# Designing a minibinder for a MarR family regulator

How does a small protein cover a surface where oily methionine, leucine and tryptophan side chains lie among charged and polar ones? It has to bury the former without stripping the latter of hydrogen-bond partners. That is the problem posed by this mostly helical site on a DNA-binding MarR family transcriptional regulator from Rhodobacterales.

The target sequence: MNYDEILLFWVNRLSFLSRRELQSRFAAAGEVIAAEEWAALLMLWQKDGLAPSEIADATTRDRATTTRLLERMEKKGLITRNAGKVDGRRVVVSLTDRGHAIKKVLVPIAMTFVSEVTDSVSQEELAVTMKTLRAMSARITMIDG

The starting 70-residue binder: SVTQDDVFDLLIEVLEAASKNGASESTQKAVKSIVIEASVIFFFMGDGNEEILKELKKKMEKVLEKIEKE

A model of the two together, with the target as the first chain:
Amino acid sequence: MNYDEILLFWVNRLSFLSRRELQSRFAAAGEVIAAEEWAALLMLWQKDGLAPSEIADATTRDRATTTRLLERMEKKGLITRNAGKVDGRRVVVSLTDRGHAIKKVLVPIAMTFVSEVTDSVSQEELAVTMKTLRAMSARITMIDG
Amino acid sequence: SVTQDDVFDLLIEVLEAASKNGASESTQKAVKSIVIEASVIFFFMGDGNEEILKELKKKMEKVLEKIEKE
């Protein structure tokens, strides 16, 4: 048995379980939110009125993928896409009242989930784990470059 | 500019400083709070946004100062 393969198995499994559980908790509160939509909401809650390119750049998504994401969010009533105030040619993405309001529902759910998952993990264990996973991630980036 | 790596380096420094000695309950709560906040923000983000990274860095610096004063 290769211990390196066992570590990557658990990294992949943790990612899957975490996303599934968080989405389930959001759904139980009446909100069906995909991972990409969550990322866009976090940005807009910090600073409203962003260009689609700013969302794409920050989430490392291409333009076509970002356009489809924003269409889904608009259909859900979370955002609007409007002409820019300065020149009218550029699209500005803004939260609706519903998009603003769900922050109070979703953020506490996410914070409670993270708190529960990490409750028994010491600060030392977290620091060592973060160093290890960052080093492995950096190694992969160097191989591709 | 503030990068994601800058924020994670600082978070590790906070965790290591807090684990070295018996920080007060108030300080331990602040450390746990910033870990949870960072986790929620980064769980779904790619490279992130510089404004979000600056705000997190500032919060982490305040927590580190609190640890160091104790």
């Amino acid at each position: 048995m290769n211990y390196d393969e066992i570590l990557l198995f658990w990294v992949n499994r943790l990612s899957f379980l975490s996303r599934r559980e968080l989405q389930s908790r959001f759904a139980a509160a009446g909100e069906v939110i995909a991972a990409e939509e969550w990322a866009a909401l976090l940005m807009l809650w910090q600073k409203d009125g962003l260009a689609p390119s700013e969302i794409a750049d920050a989430t490392t998504r291409d333009r076509a993928t970002t356009t489809r994401l924003l269409e889904r969010m608009e259909k859900k009533g979370l955002i609007t896409r409007n002409a820019g105030k300065v020149d009218g040619r550029r699209v500005v993405v803004s939260l609706t009242d519903r998009g603003h309001a769900i922050k109070k529902v979703l953020v506490p759910i996410a914070m409670t989930f993270v708190s529960e998952v990490t409750d028994s993990v010491s600060q030392e264990e977290l620091a060592v784990t973060m160093k290890t996973l960052r080093a492995m991630s950096a190694r992969i980036t160097m191989i591709d470059g | 500019s503030v990068t994601q790596d800058d924020v994670f380096d600082l978070l590790i420094e906070v965790l290591e400083a807090a684990s070295k000695n018996g920080a007060s309950e108030s300080t331990q709560k602040a450390v746990k709070s910033i870990v949870i906040e960072a986790s929620v923000i980064f769980f779904f983000m790619g490279d992130g946004n510089e404004e979000i990274l600056k705000e997190l860095k500032k919060k982490m610096e305040k927590v580190l100062e609190k640890i160091e004063k104790e």

Every structure and outcome here is computed, and none is measured.

At the outset, binder helix 1 lies along the target from Q123 to R134, helix 2 crosses target M111 and V114, the following loop meets target W38, and helix 3 reaches target Q46. Each variant is made from the baseline, the best design so far, and all mutations are in the binder.

1. L11A/E51Q alters a helix 1 leucine resting on target M130 and a helix 3 glutamate grazing target Q46. Would predicted binding stay the same? No, it falls sharply, and the baseline stands. The variant cannot be placed reliably on the target, so lost nonpolar contact at position 11 is only a possible cause.

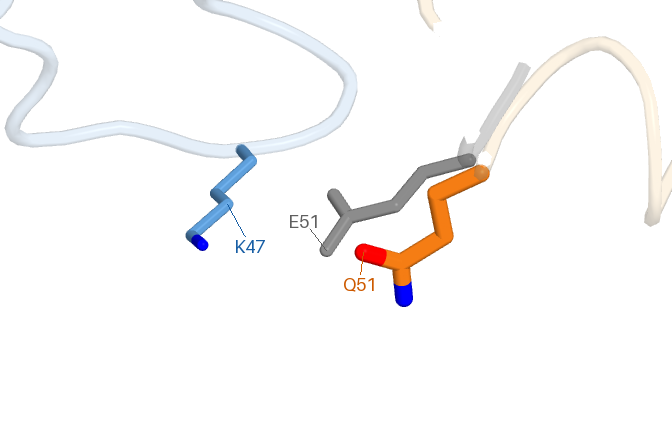
E51Q overlaid on the earlier pose near target K47, with the old side chain gray, the new one orange and the target residue blue. Dashes in these pictures mark polar contacts in a single prediction; some don't hold up in repeat predictions, and the text doesn't count them.

2. L15V/F43M changes L15, which sits against target Q123, L126 and A127, and F43, which covers target S18, R19 and L22 from helix 2. Does the variant gain or lose predicted affinity? Neither appreciably, so it is set aside. V15 keeps only target Q123, and the new methionine makes glancing contacts. Added packing by binder V40 and M45 may compensate.

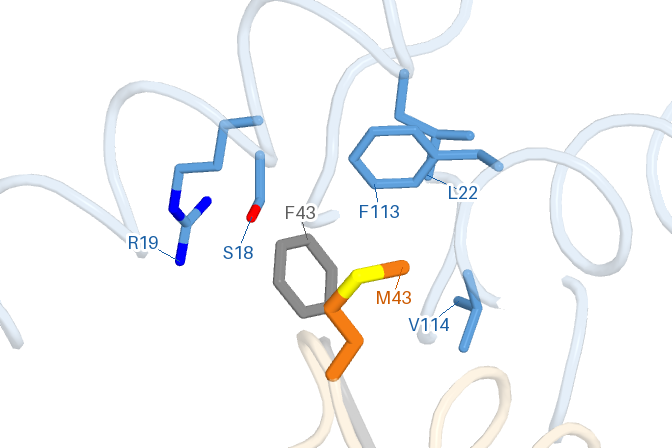
F43M beside target S18, R19, L22, F113 and V114.

3. D47R/E51F replaces a loop aspartate with no steady partner and the glutamate near target Q46. Does it compromise modelled binding? No, it improves it and becomes the baseline. R47 contacts target T60 and forms a backbone hydrogen bond with target A58, while F51 lies against target Q46 and K47. Engaging two nearly idle positions probably helps, though their shares cannot be separated.

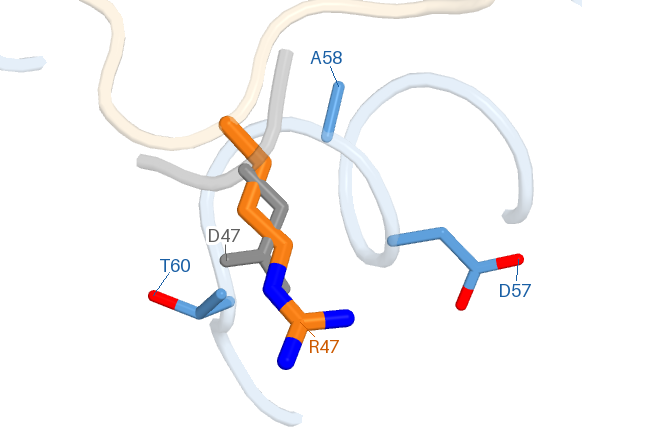
D47R with target D57, A58 and T60.

4. Q28N/F44L shortens a helix 2 glutamine hydrogen-bonded to target Q123 and removes a loop ring touching target L22, A35 and W38. Does it raise, lower or preserve predicted binding? It roughly preserves it, leaving the baseline unchanged. N28 retains the hydrogen bond and L44 still meets target A35 and W38, so similar chemistry seems to suffice.

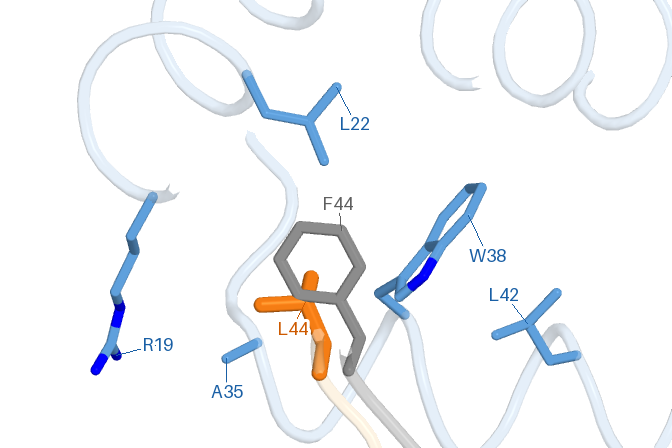
F44L among target R19, L22, A35, W38 and L42.

5. D9Q/M45V changes an aspartate salt-bridged to target R134 and a loop methionine lying on target A39, L42 and M43. With only these differences, would computed binding hold steady? No, it decreases, and both are dropped. Q9 offers a neutral hydrogen bond in place of the charge pair, and the shorter V45 misses target A39. Either loss could matter.

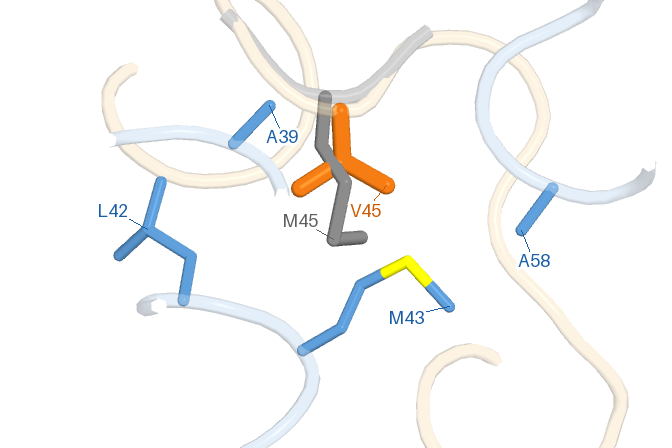
M45V with target A39, L42, M43 and A58.

6. F8G/L11A trims two helix 1 residues that cover target M130, with F8 also touching target R134. Is predicted affinity gained or lost? It is lost by a wide margin, and the baseline stays. Both replacements only skim the target. Uncovering the methionine is a likely cost, and flexible glycine may also loosen the helix.

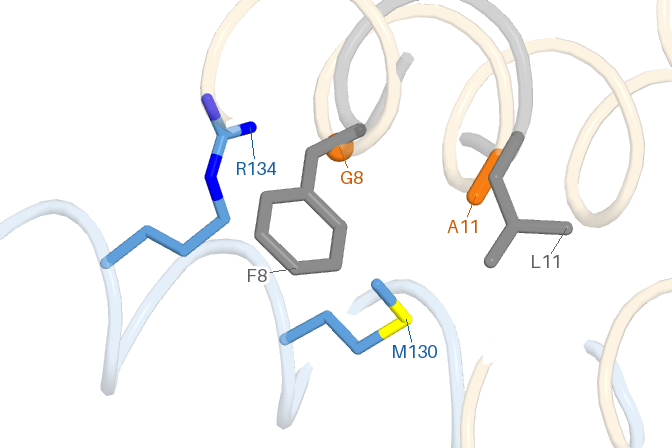
F8G/L11A opposite target M130 and R134.

7. A18S/E37D alters a helix 1 alanine just reaching target Q123 and a helix 2 glutamate without a lasting contact. Does it compromise predicted binding? Yes, so it is not kept. The serine hydrogen-bonds to target Q123 and D37 brushes target M111, while binder G48 loses its backbone bond to target A58. These contacts explain little, although both new residues generally favor helices less than the old ones.

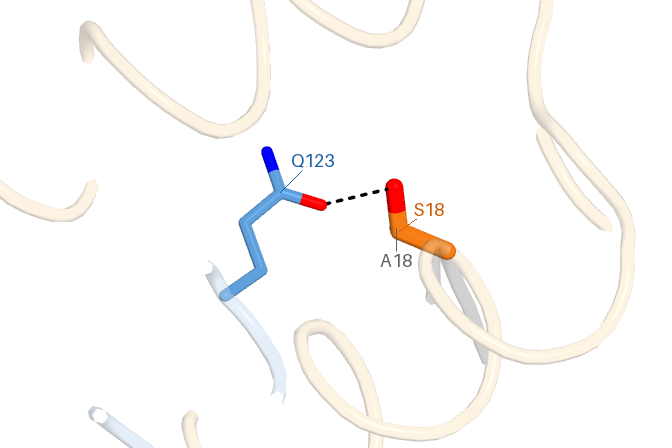
A18S next to target Q123.

8. L15I/I41Y reshapes the leucine on target Q123, L126 and A127 and enlarges a helix 2 residue grazing target L42. Is modelled binding raised, lowered or preserved? It is lowered, and the baseline holds. Y41 meets target L42 and hydrogen-bonds to target Q46, but I15 keeps only target Q123, and binder F8, V31 and F51 each lose a contact. Valine at 15 is tolerated in variant 2 with similarly reduced reach, so the bulky tyrosine may share the blame.

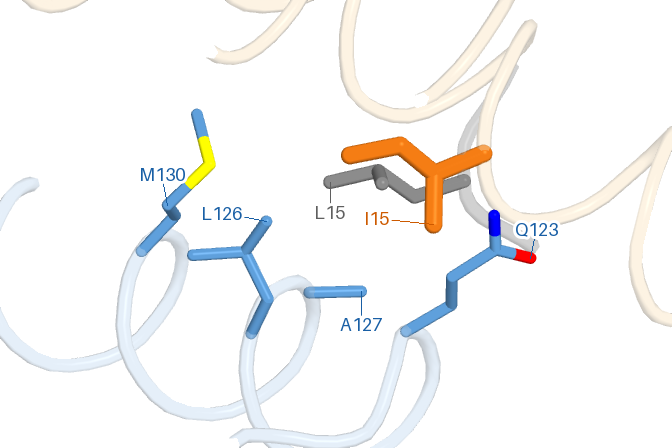
L15I facing target Q123, L126, A127 and M130.

9. N49P/E55D changes a loop asparagine on target M43 and a helix 3 glutamate with no regular partner. Would predicted binding remain the same? No, it increases, and both mutations join the baseline. P49 stays on target M43, D55 grazes target Q46, and binder F51 now also reaches target M43 and L50. Proline may stiffen the loop in a way that seats this ring, but it is not tested alone.

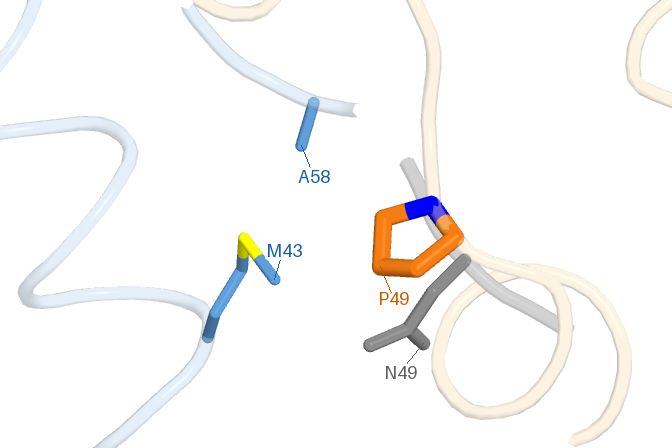
N49P near target M43 and A58.

10. L15D/F51M puts a charge where leucine meets target Q123, L126 and A127, and replaces the ring spanning target M43, Q46, K47 and L50. Does computed affinity rise or fall? It falls steeply, and the variant is discarded. No dependable bound structure emerges. Burying a carboxylate against nonpolar residues would plausibly be costly, as would losing the ring.

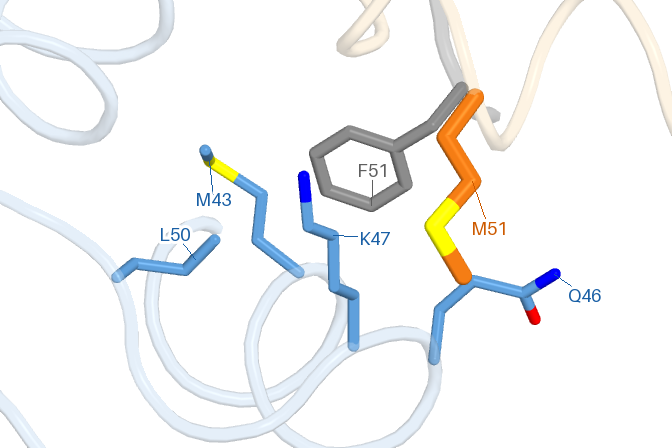
F51M overlaid on the earlier pose with target M43, Q46, K47 and L50.

11. F8E/K20R swaps the phenylalanine on target M130 and R134 and a helix 1 lysine with no steady target contact. Does predicted binding suffer? No, it about matches the baseline, which is retained. E8 leaves target M130 but lies along target R134 and forms a salt bridge with it, perhaps repaying the lost packing. R20 stays unengaged.

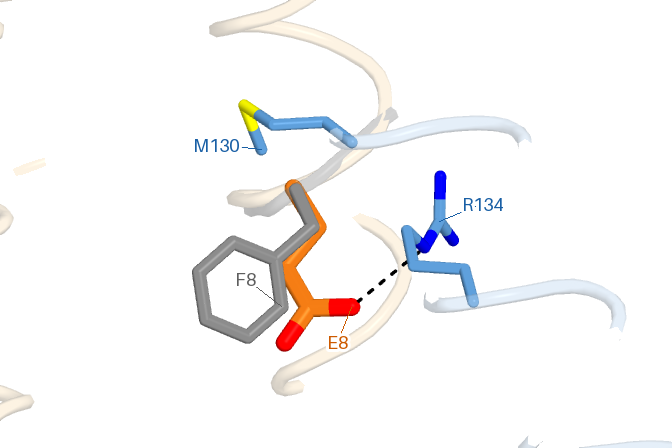
F8E with target M130 and R134.

12. I12K/L15R adds positive charges where isoleucine touches target M130 and K131 and leucine touches target Q123, L126 and A127. Does this raise, lower or preserve expected binding? It lowers it greatly, and neither is kept. K12 disengages, R15 only skims target Q123, and binder F8, L11 and E16 lose contacts too. The charges probably prefer water to this partly oily, already positive surface, loosening helix 1.

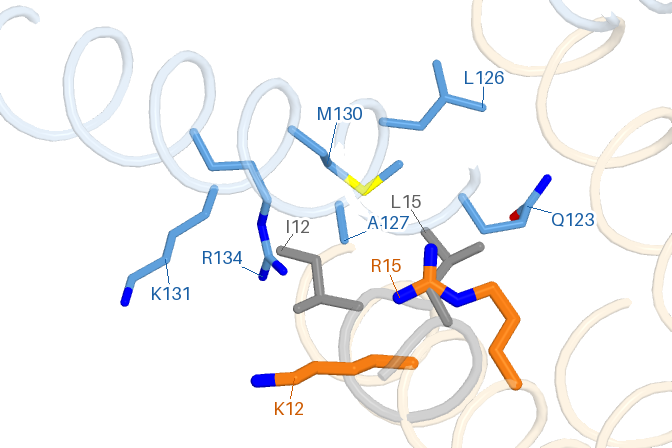
I12K/L15R along target Q123, L126, A127, M130, K131 and R134.

13. F43G/I52M removes the ring on target S18, R19 and L22 and changes a helix 3 isoleucine on target M43 and Q46. Would modelled binding stay level? Yes, roughly, and the baseline is unchanged. G43 merely grazes target R19, while M52 adds target L42 and new backbone hydrogen bonds appear elsewhere. Either the ring contributes little or these gains offset its loss.

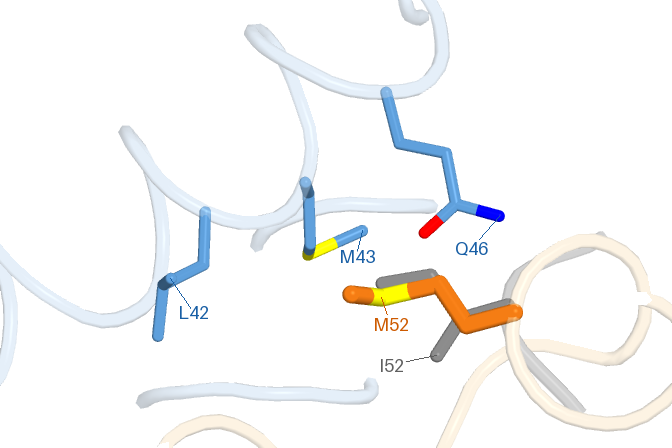
I52M beside target L42, M43 and Q46.

14. L15A/F44V shrinks the leucine on target Q123, L126 and A127 and the ring on target R19, L22, A35 and W38. Does the variant gain or lose predicted affinity? It loses a great deal and is dropped. A15 has no stable contact, and V44 reaches only target W38 and A39. Both positions accept somewhat larger replacements in variants 2 and 4, suggesting that at least one is now too small.

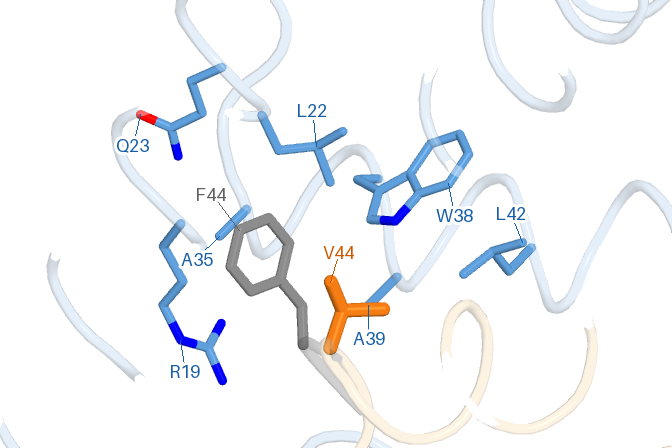
F44V among target R19, L22, Q23, A35, W38, A39 and L42.

15. F51L/D55N alters the ring on target M43, Q46, K47 and L50 and the aspartate brushing target Q46. Does it compromise computed binding? Yes, severely, so the baseline stands. N55 hydrogen-bonds to target Q46, but L51 retains only target K47, and binder I52 slips off target Q46. Leucine apparently cannot span this patch as a broad ring does.

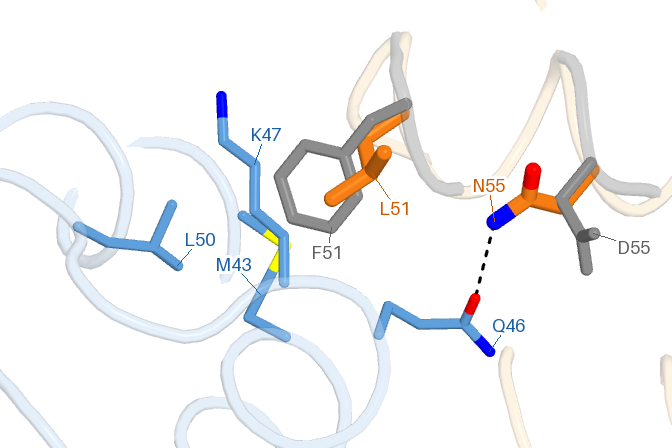
F51L/D55N with target M43, Q46, K47 and L50.

16. A18L/I41V changes two residues in faint contact with target Q123 and L42, respectively. Is predicted binding raised, lowered or preserved? It is lowered sharply, and the variant is set aside. L18 now rests on target Q123, and V41 still grazes target L42. The contacts do not explain so large a drop.

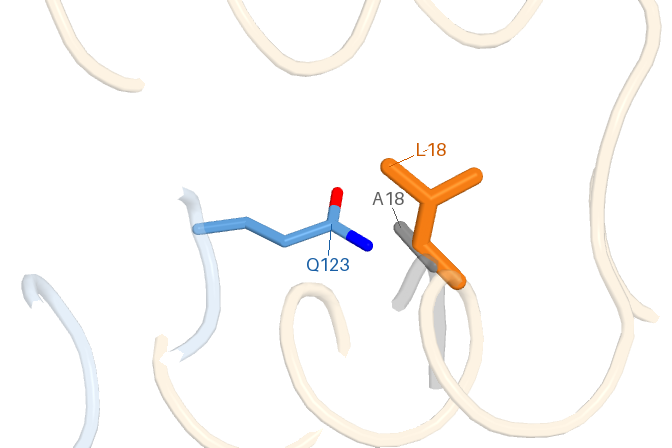
A18L next to target Q123.

17. L11H/R47Y replaces the leucine on target M130 and the loop arginine, which by now only brushes target D57 and A58. Would predicted binding be unchanged? No, it decreases, and neither is adopted. Both new residues keep the same neighbors, though binder V40 loses a backbone hydrogen bond to target W38. Polar histidine may suit the methionine less well than leucine does.

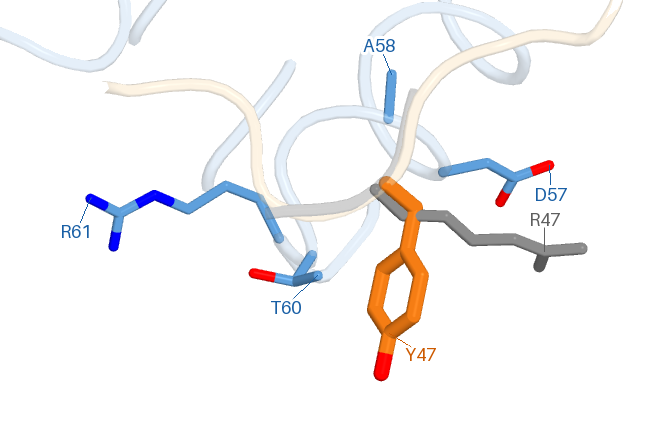
R47Y near target D57, A58, T60 and R61.

The best design overall is variant 9, which carries D47R/N49P/E51F/E55D. It has a confidently modelled interface and is predicted to bind far better than the start.

Its sequence: SVTQDDVFDLLIEVLEAASKNGASESTQKAVKSIVIEASVIFFFMGRGPEFILKDLKKKMEKVLEKIEKE

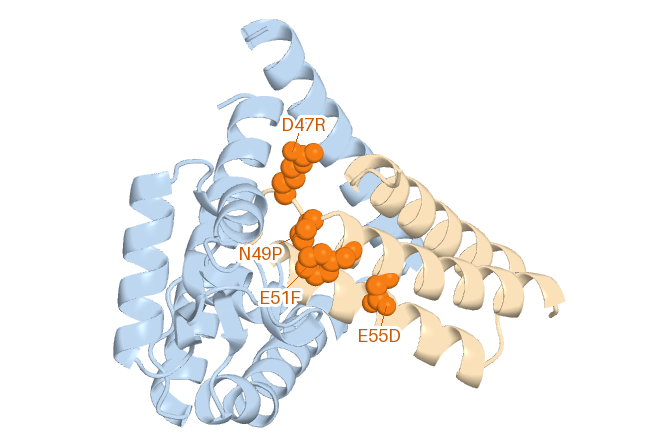
The final complex, with the target pale blue, the binder pale orange and the side chains of D47R/N49P/E51F/E55D as orange spheres.

What does this target want from a binder? The predictions favor a nonpolar face on helix 1, with binder L11, I12 and L15 covering target L126, A127 and M130. Beside them, acidic D5, D9 and E16 pair with target R134 and K131, and binder position 8 accepts a ring or a glutamate. In the middle, binder I36 and V40 cover the area around target M111, though neither is varied, while sizeable nonpolar side chains at 44 and 45 suit target W38 and L42. At the far end, the predictions favor phenylalanine at 51 across target M43, Q46, K47 and L50, accompanied by binder R47, P49 and D55.

Because mutations come in pairs, the cautions about single positions are inferences. The predictions argue against charges at binder positions 12 and 15, alanine at 11 or 15, valine at 44 or 45, and removing the ring at 51. They also favor leaving binder A18 and I41 alone, despite how little these touch the target.